# Fitting a Minibinder to the Strand Edge of CheW

An isoleucine with its backbone open for pairing marked the binding site on the target, the chemotaxis protein CheW from Roseobacteraceae. It lay in a strand between a glutamate and an arginine, so a binder met hydrocarbon, charge and backbone hydrogen bonding groups within one short stretch.

Target sequence: MTQAAVETASVAQGTEEYLSFEVGGQRYAVAIASVREIRGWTEPSSMPDAEPCIMGVINLRGEILPLMDLAAKLGLATPEINERSVIIVVEIGENTIGMLVDSVSNIIAPPEEEIKEPPEGAKTGEDNYVAALTLVEENIVRILDLGALF

Starting minibinder, 91 residues: SRRRRALRLYTRSLLFLYEIVIRNPDPEEIRRYREFLRREAAEEEEIDEDFDFDADFDEALFDDGGINVRGLRRFFGRYFRVIARYFEELQ

In silico complex, binder last:
């Protein structure tokens, strides 16, 4: 099969940055442009009628935002909260949400060509919140689709 | 290279501040790290006398112990021109 002339007129684009972290023993990442803040564990206050993965609300300098158990949302085992526990505060559209994760890892900036669509078997839990995969130091990193997550 | 060194400094700063601000809070290490960054910035560029290095660094940290990720990126973009160009290359 002959391939017609391949058009390579792609627009030069910079590499996007991601903040990588660990949840449930696996590596995930989110676009760092969506990250407002990284902070240590803060006990949430009760929130009536919260979805199962919402642990409650936290008060950050007067701003009230929900705290999500990300491991539970992804269908992973929820680890014990400890000194390593961290909350990543992200902004999704007009919403600001805290995500409980096990630990923060690195800032990564994989080239666009190294970011791959997840294979059919890469689903986690009952919904697919993984937008893409990349390889960092021979470890698979799962890039989350924050829009789908909420 | 200078670009690689600057990028390493930027990315390691997030991890180091996470350690000394959140995991094992240590005000003396924060002060020492600020001094280290001032020296690194001065080796790269003449620091603009109209900017307040200490105030800009402090904006990368919230008073209650959180790291202001956007503030940290602004700080590096202001005092490290190689990083500012790198940020212009990103989406």
């Amino acid at each position: 099969m002959t391939q017609a002339a391949v058009e390579t007129a792609s627009v030069a684009q910079g590499t996007e940055e991601y903040l990588s972290f660990e949840v449930g023993g696996q590596r995930y990442a989110v676009a760092i442009a969506s990250v407002r803040e990284i902070r240590g564990w803060t006990e949430p206050s009760s929130m009536p009628d919260a979805e199962p993965c919402i642990m409650g609300v936290i008060n950050l300098r007067g701003e009230i935002l929900p705290l999500m158990d990300l491991a539970a949302k992804l269908g992973l085992a929820t680890p014990e909260i400890n000194e390593r526990s961290v909350i990543i505060v992200v902004e999704i559209g007009e919403n600001t949400i805290g995500m409980l994760v096990d630990s923060v890892s690195n800032i990564i900036a994989p080239p666009e060509e190294e970011i791959k669509e997840p294979p059919e078997g890469a689903k986690t839990g009952e919904d697919n919140y993984v937008a893409a995969l990349t390889l960092v130091e021979e470890n698979i990193v799962r890039i989350l689709d924050l829009g789908a997550l909420f | 290279s200078r670009r690689r060194r600057a990028l390493r400094l930027y990315t390691r700063s997030l991890l180091f501040l996470y350690e000394i601000v959140i995991r094992n809070p240590d005000p003396e290490e924060i002060r020492r790290y600020r001094e280290f960054l001032r020296r690194e910035a001065a080796e790269e560029e003449e620091i603009d006398e109209d900017f307040d290095f200490d105030a800009d660094f402090d904006e990368a940290l919230f008073d209650d112990g959180g790291i202001n990720v956007r503030g940290l990126r602004r700080f590096f973009g202001r005092y490290f021109r190689v990083i500012a160009r790198y940020f212009e290359e990103l989406q």

Every structure and effect described here came from computational prediction, not from measurement.

That isoleucine was the target's Ile38. In the starting design, its backbone paired with that of the binder's Ile67, while the binder's Val69 paired with the target's Arg36. The binder's first helix laid Tyr10, Thr11 and Leu14 against the target's Ile107, and Ile22 against Ile38 and Arg39. Salt bridges joined the binder's Asp64 to the target's Arg39 and Arg61, its Arg70 to Glu91, and its Arg73 to Glu17.

Each candidate was made from the best design so far, called the incumbent, and compared with it.

## The binder's short strand

Bearing the G66H replacement, the binder was predicted to bind the target far less strongly. Gly66, in the binder's strand, had only grazed the target's Glu37, Ile38 and Arg39. Histidine lay against Arg39 and formed a hydrogen bond with it, but the binder shifted and its Asp64 lost the salt bridge to that arginine. The new contacts apparently cost more in rearrangement than they returned.

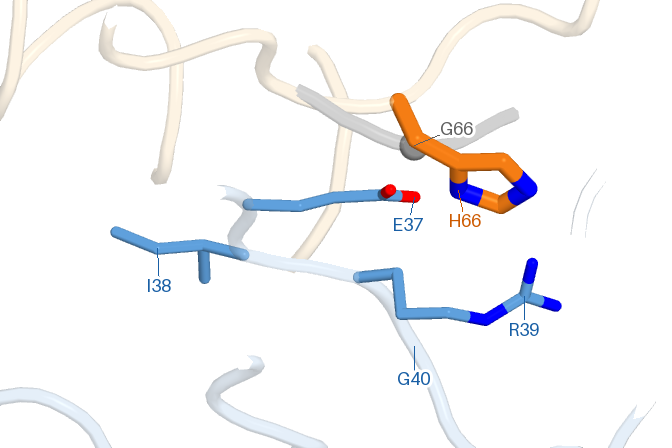
G66H is shown with the old residue in gray, the new side chain in orange, and the target's Glu37, Ile38, Arg39 and Gly40 in blue. Each close-up shows one of several predicted models, with close polar atoms joined by dashes; the description keeps to bonds found in a majority of the models.

With G66M, predicted binding came out far weaker than for the incumbent. Where glycine had sat lightly against the target's strand, the methionine candidate could not be placed reliably. Methionine is flexible and nonpolar, so the result suggested that the difficulty went beyond histidine's rigid, polar ring.

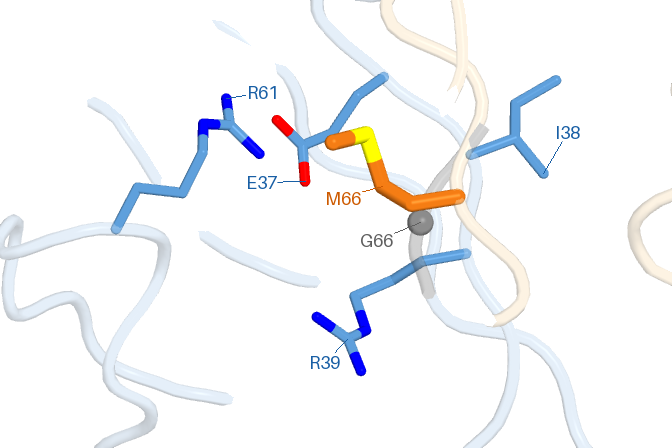
G66M is shown beside the target's Glu37, Ile38, Arg39 and Arg61.

The binder was next modified through G66Q, and its computed affinity fell steeply. Glutamine can both donate and accept hydrogen bonds, yet it gave no dependable arrangement of the complex. Since aromatic, nonpolar and amide side chains had all fared badly, the simplest inference was that this position left little room or needed glycine's backbone freedom. Gly66 was retained.

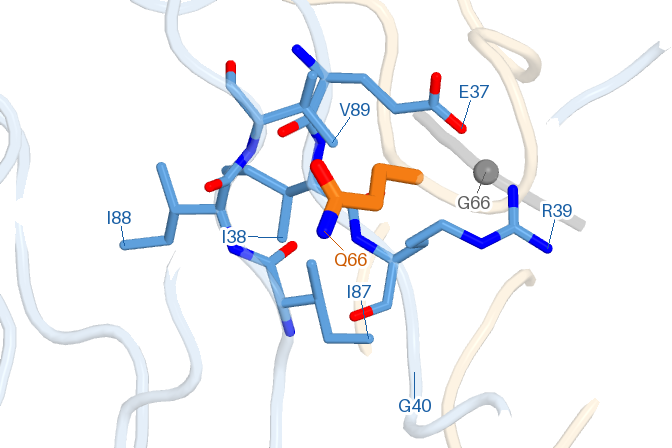
The G66Q candidate is laid onto the incumbent's pose, near the target's Glu37 to Gly40 and Ile87 to Val89.

## The first helix, the tail and the loop

Carrying I22T, the binder was expected to hold the target far less tightly. Ile22, in the first helix, had rested against the target's Ile38 and Arg39, whereas threonine merely brushed Gly40. Threonine keeps isoleucine's branching but is shorter and bears a hydroxyl, which probably made it a poor cover for Ile38 and the hydrocarbon stem of Arg39.

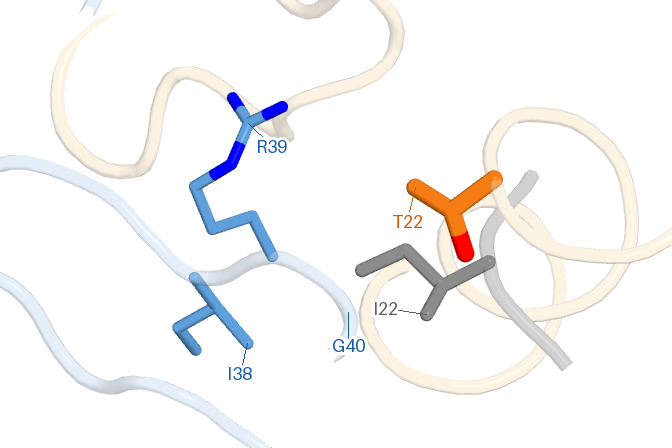
I22T is shown with the target's Ile38, Arg39 and Gly40.

With Q91S, modelled binding came out about equal to the incumbent's. Gln91, the binder's last residue, had made only glancing contact with the target's Gln13, and serine made no lasting contact. Exchanging polar side chains at a chain end presumably put little at stake, and the replacement was not kept.

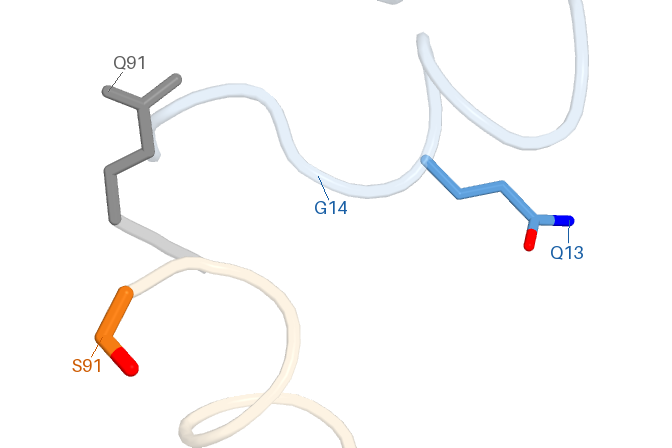
Q91S is shown near the target's Gln13 and Gly14.

When the binder was altered through I22N, its predicted affinity dropped sharply. Asparagine only skimmed the target's Arg39 and Gly40, and the close fit against Ile38 and Arg39 was gone. Although it has as many heavy atoms as isoleucine, its amide prefers water or hydrogen bonding partners, which suggested that size could not stand in for nonpolar surface.

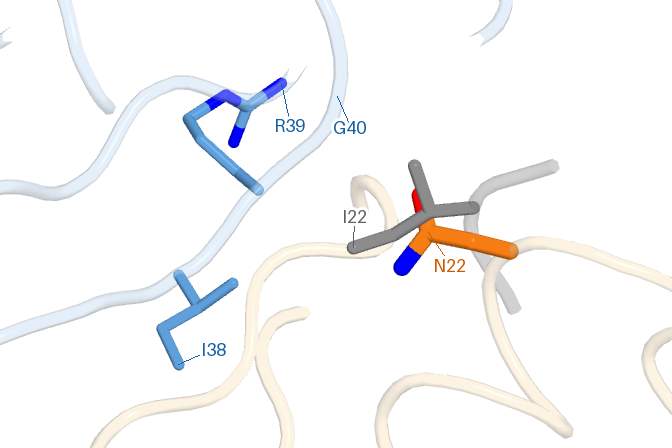
I22N is shown beside the target's Ile38, Arg39 and Gly40.

Bearing F62M, the binder was predicted to bind with essentially unchanged strength. Phe62, in the loop before the binder's strand, had leaned on the target's Glu37 and Arg61, and methionine did the same. The binder shifted, and its Arg23 gained a hydrogen bond to the backbone of the target's Arg84, without net benefit. A flexible nonpolar chain seemed to cover the stems of these charged residues about as well as a ring. The starting design remained the incumbent.

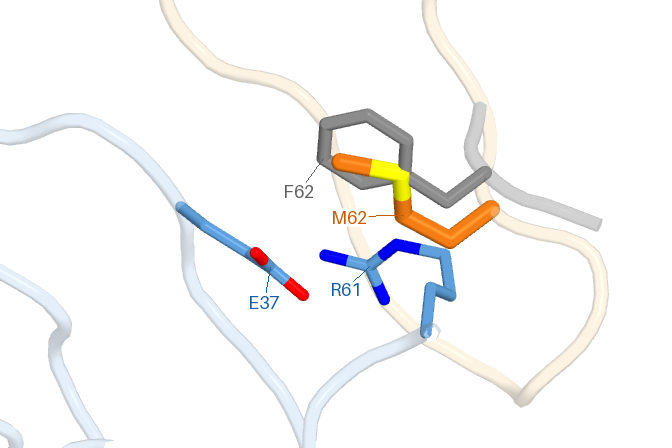
F62M is shown with the target's Glu37 and Arg61.

## The two ends of the fourth helix

With V69I, predicted binding came out stronger than for the incumbent. Val69, at the start of the binder's fourth helix, had nestled among the target's Ile32, Val35, Arg36, Glu37 and Ile38. Isoleucine kept the backbone hydrogen bond to Arg36 and all of that packing except with Val35. It gained no new partner, so its extra carbon may simply have filled the existing space better. This candidate became the incumbent.

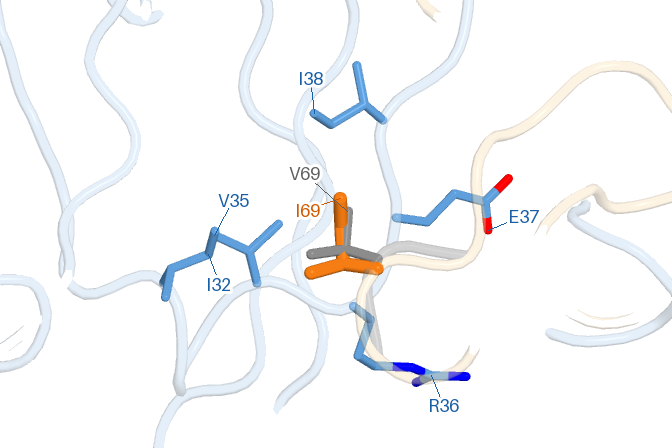
V69I is shown among the target's Ile32, Val35, Arg36, Glu37 and Ile38.

The new incumbent was modified through I69W, and its computed affinity fell a long way. Isoleucine's packing and backbone bond gave way to a complex with no trustworthy placement. Tryptophan is hydrophobic too, but its rigid double ring was probably too large for a space that suited small branched side chains.

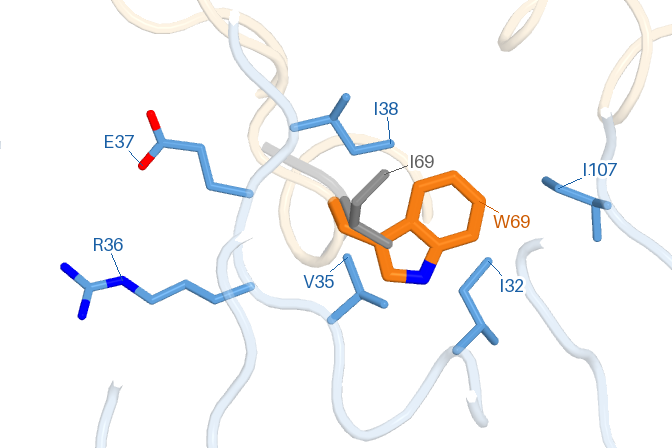
I69W is shown with the target's Ile32, Val35 to Ile38, and Ile107.

Carrying E89A, the binder was expected to bind about as strongly as before. Glu89, at the far end of the fourth helix, had scarcely reached the target's Ala12, and alanine only grazed Ala12 and Gln13. Elsewhere, the binder's Tyr18 came to rest on the target's Ile38. The charge at this peripheral position appeared to matter little, and the incumbent kept Glu89.

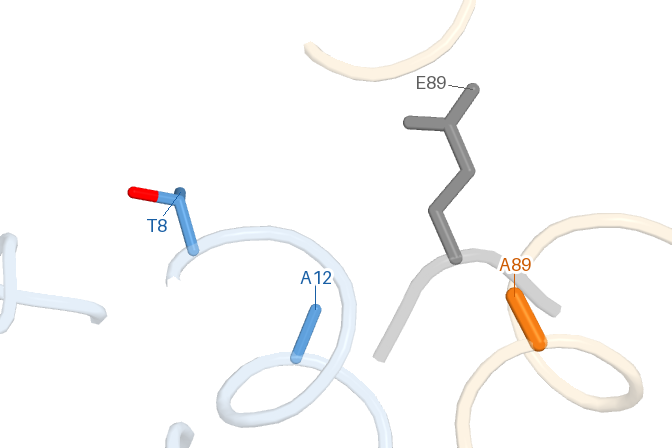
E89A is shown near the target's Thr8 and Ala12.

## The side chains around the target's Ile38

With I22K, modelled binding came out far weaker than for the incumbent. Isoleucine had covered the target's Ile38 and Arg39, but the lysine candidate had no reliable pose from which to read contacts. Lysine offers a long hydrocarbon stem, yet its positive tip would plausibly be unwelcome both on nonpolar surface and beside Arg39.

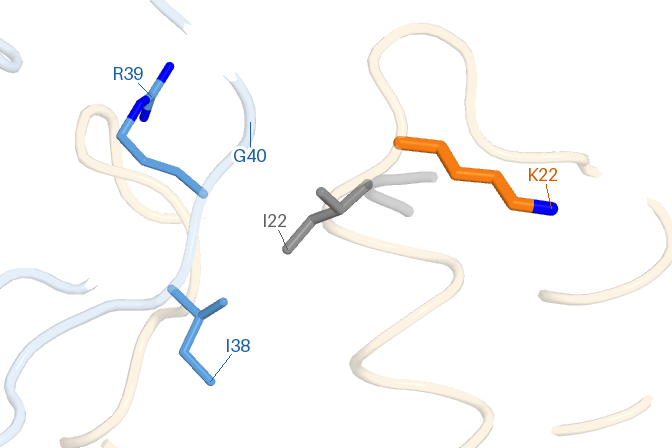
The I22K candidate is laid onto the incumbent's pose, beside the target's Ile38, Arg39 and Gly40.

When the binder was changed through I22S, its predicted affinity fell steeply. Serine gave up isoleucine's packing and made only faint contact with the target's Gly40. The binder shifted, bringing its Leu14 onto the target's Ile38 and its Tyr18 onto Ile38 and Arg39. Tyr18 also lost the packing and the hydrogen bond to the backbone that had tied it to the target's Val104 in the incumbent. The neighbors thus seemed to move toward the vacated surface without making up the loss.

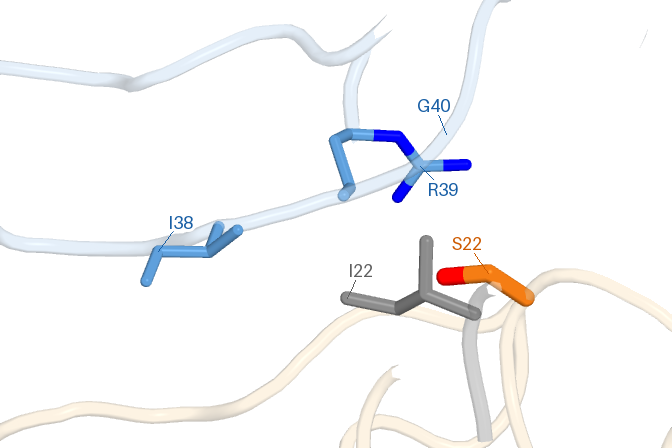
I22S is shown with the target's Ile38, Arg39 and Gly40.

Bearing I69E, the binder was predicted to bind far less strongly. No dependable arrangement replaced the one in which isoleucine had lain against the target's Ile32 and Ile38. The target's Arg36 might seem an attractive partner for glutamate, but the carboxylate would probably have had to shed water among nonpolar side chains, with the target's Glu37 also nearby.

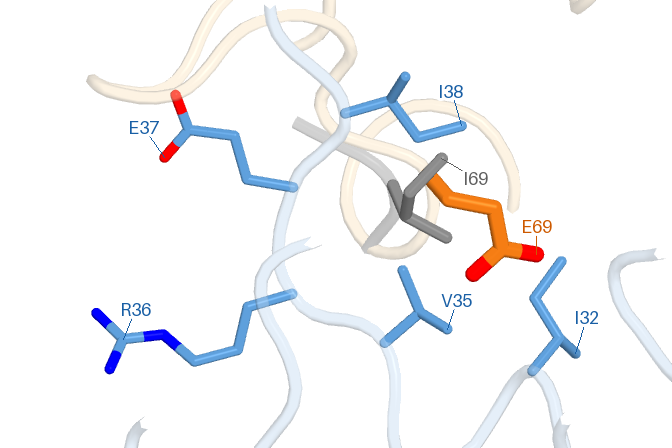
The I69E candidate is laid onto the incumbent's pose, among the target's Ile32 and Val35 to Ile38.

With I69Y, computed binding came out much weaker than for the incumbent. The binder moved, and tyrosine retained only the contact with the target's Ile32. Packing against Arg36, Glu37 and Ile38 disappeared, along with the backbone hydrogen bond to Arg36. Taken with tryptophan, this suggested that an oversized side chain here could pry the neighboring backbones apart.

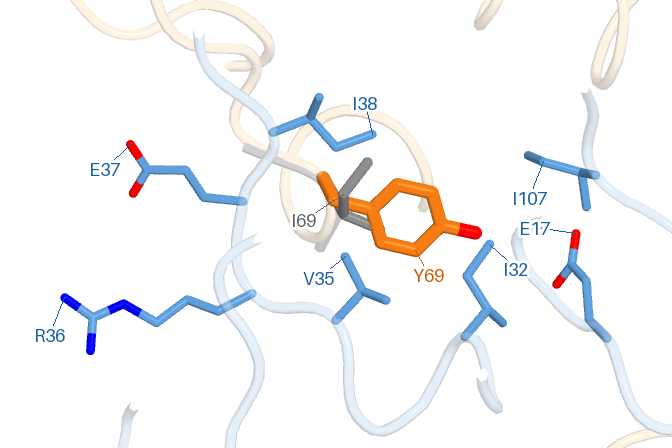
I69Y is shown with the target's Glu17, Ile32, Val35 to Ile38, and Ile107.

The binder was then modified through I22A, and its predicted affinity fell, though less severely than with serine. Alanine left the target's Ile38 and Arg39 and just brushed Gly40. The same rearrangement followed, with the binder's Leu14 meeting Ile38 and its Tyr18 leaving the target's Val104 for Ile38 and Arg39. Alanine may have been the milder replacement because it removed packing without also introducing a polar group. Ile22 stayed.

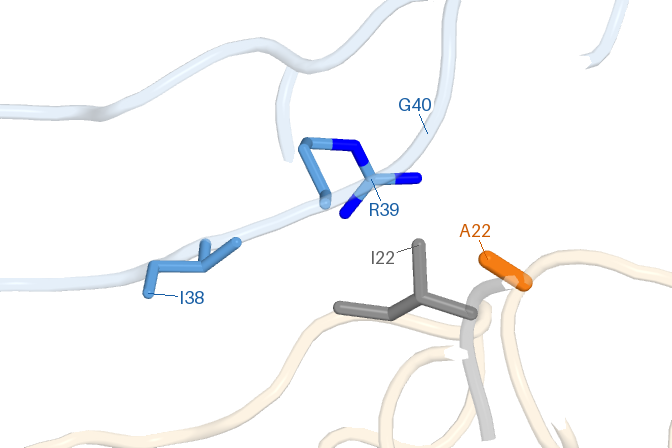
I22A is shown beside the target's Ile38, Arg39 and Gly40.

## The patch at the target's Ile107

Carrying Y10F, the binder was predicted to bind the target more strongly. Tyr10, in the first helix, had lain against the target's Ile107, and phenylalanine preserved that contact. Elsewhere, the binder's Leu7 gained packing against the target's Glu17, and its Tyr18 against Ile38. Removing the hydroxyl may have made the ring easier to bury and let the helix settle more closely. This candidate, containing Y10F/V69I, became the incumbent.

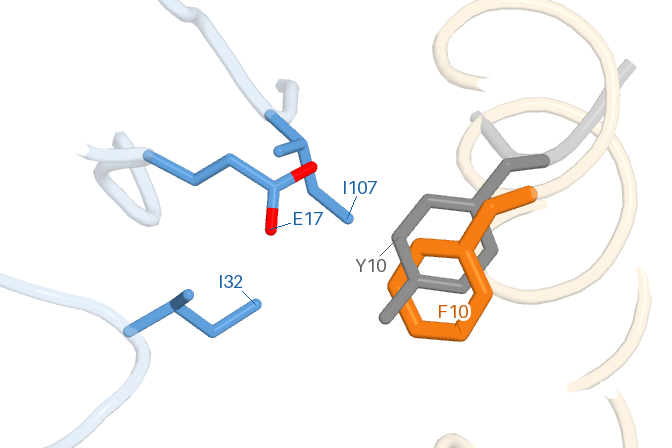
Y10F is shown with the target's Glu17, Ile32 and Ile107.

## The strand pairing and the second helix

With I67V, modelled binding came out far weaker than for the incumbent. Valine, in the binder's strand, kept the backbone hydrogen bond that isoleucine had made with the target's Ile38. The binder's Arg23 lost a hydrogen bond to the backbone of the target's Arg84, present in this incumbent, but the contacts did not readily explain so large a decline. Isoleucine's extra carbon may have supported the strand from within the binder, and Ile67 was retained.

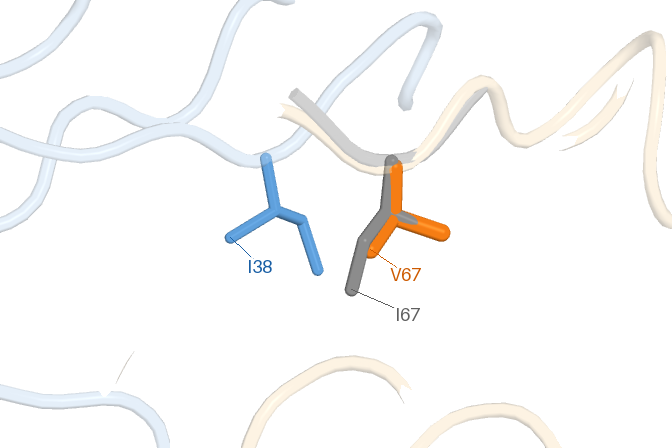
I67V is shown beside the target's Ile38.

When the binder was modified through E35R, its predicted affinity rose. Neither glutamate nor arginine at this position in the second helix made lasting contact with the target. Elsewhere, the binder's Ile69 lost packing against the target's Glu37, and its Tyr86 against Glu17, so the contacts did not account for the gain. The charge reversal might have acted through the binder's own fold or through longer-range electrostatics. The replacement was kept.

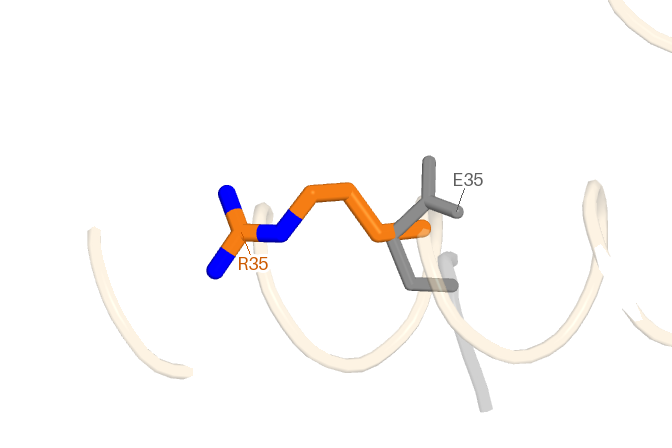
E35R is shown with the old binder laid onto the new pose and no target residue close enough to be drawn.

## The interface as a whole

The best design overall carried Y10F/E35R/V69I. Its predicted binding was far stronger than that of the starting design, and its interface was modelled with confidence.

Final sequence: SRRRRALRLFTRSLLFLYEIVIRNPDPEEIRRYRRFLRREAAEEEEIDEDFDFDADFDEALFDDGGINIRGLRRFFGRYFRVIARYFEELQ

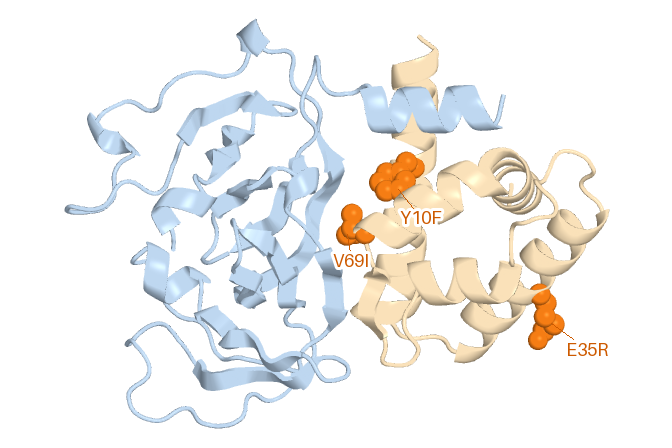
The whole final complex is shown with the target in pale blue, the binder in pale orange, and the side chains of Y10F/E35R/V69I as orange spheres.

The predictions favored a binder that paired its backbone with the target's strand, through Ile67 to the target's Ile38 and Ile69 to its Arg36, and surrounded that pairing with closely sized nonpolar side chains. Binder position 69 did best with isoleucine, ahead of valine, against the target's Ile32, Val35 and Ile38. Position 22 favored isoleucine over every alternative tried for covering the target's Ile38 and Arg39. Position 67 strongly preferred isoleucine to valine, and position 66 preferred glycine.

Around this center, the favored design set Phe10, Thr11 and Leu14 against the target's Ile107, with phenylalanine preferred to tyrosine, and Tyr18 against the target's Val86 and Val104. Opposite charges met where the binder's Asp64 reached the target's Arg39 and Arg61, its Arg70 reached Glu91, and its Arg73 reached Glu17, although no candidate tested these pairs directly. Binder positions 62, 89 and 91 each tolerated the one replacement tried, and arginine at position 35 helped for reasons that remained unclear.

The changes to avoid, by these predictions, were added bulk at binder position 66, a shorter side chain at 67, large rings or a negative charge at 69, and small, polar or positively charged residues at 22. Near the target's Ile38, they favored hydrocarbon that filled the available space while leaving the two backbones free to meet.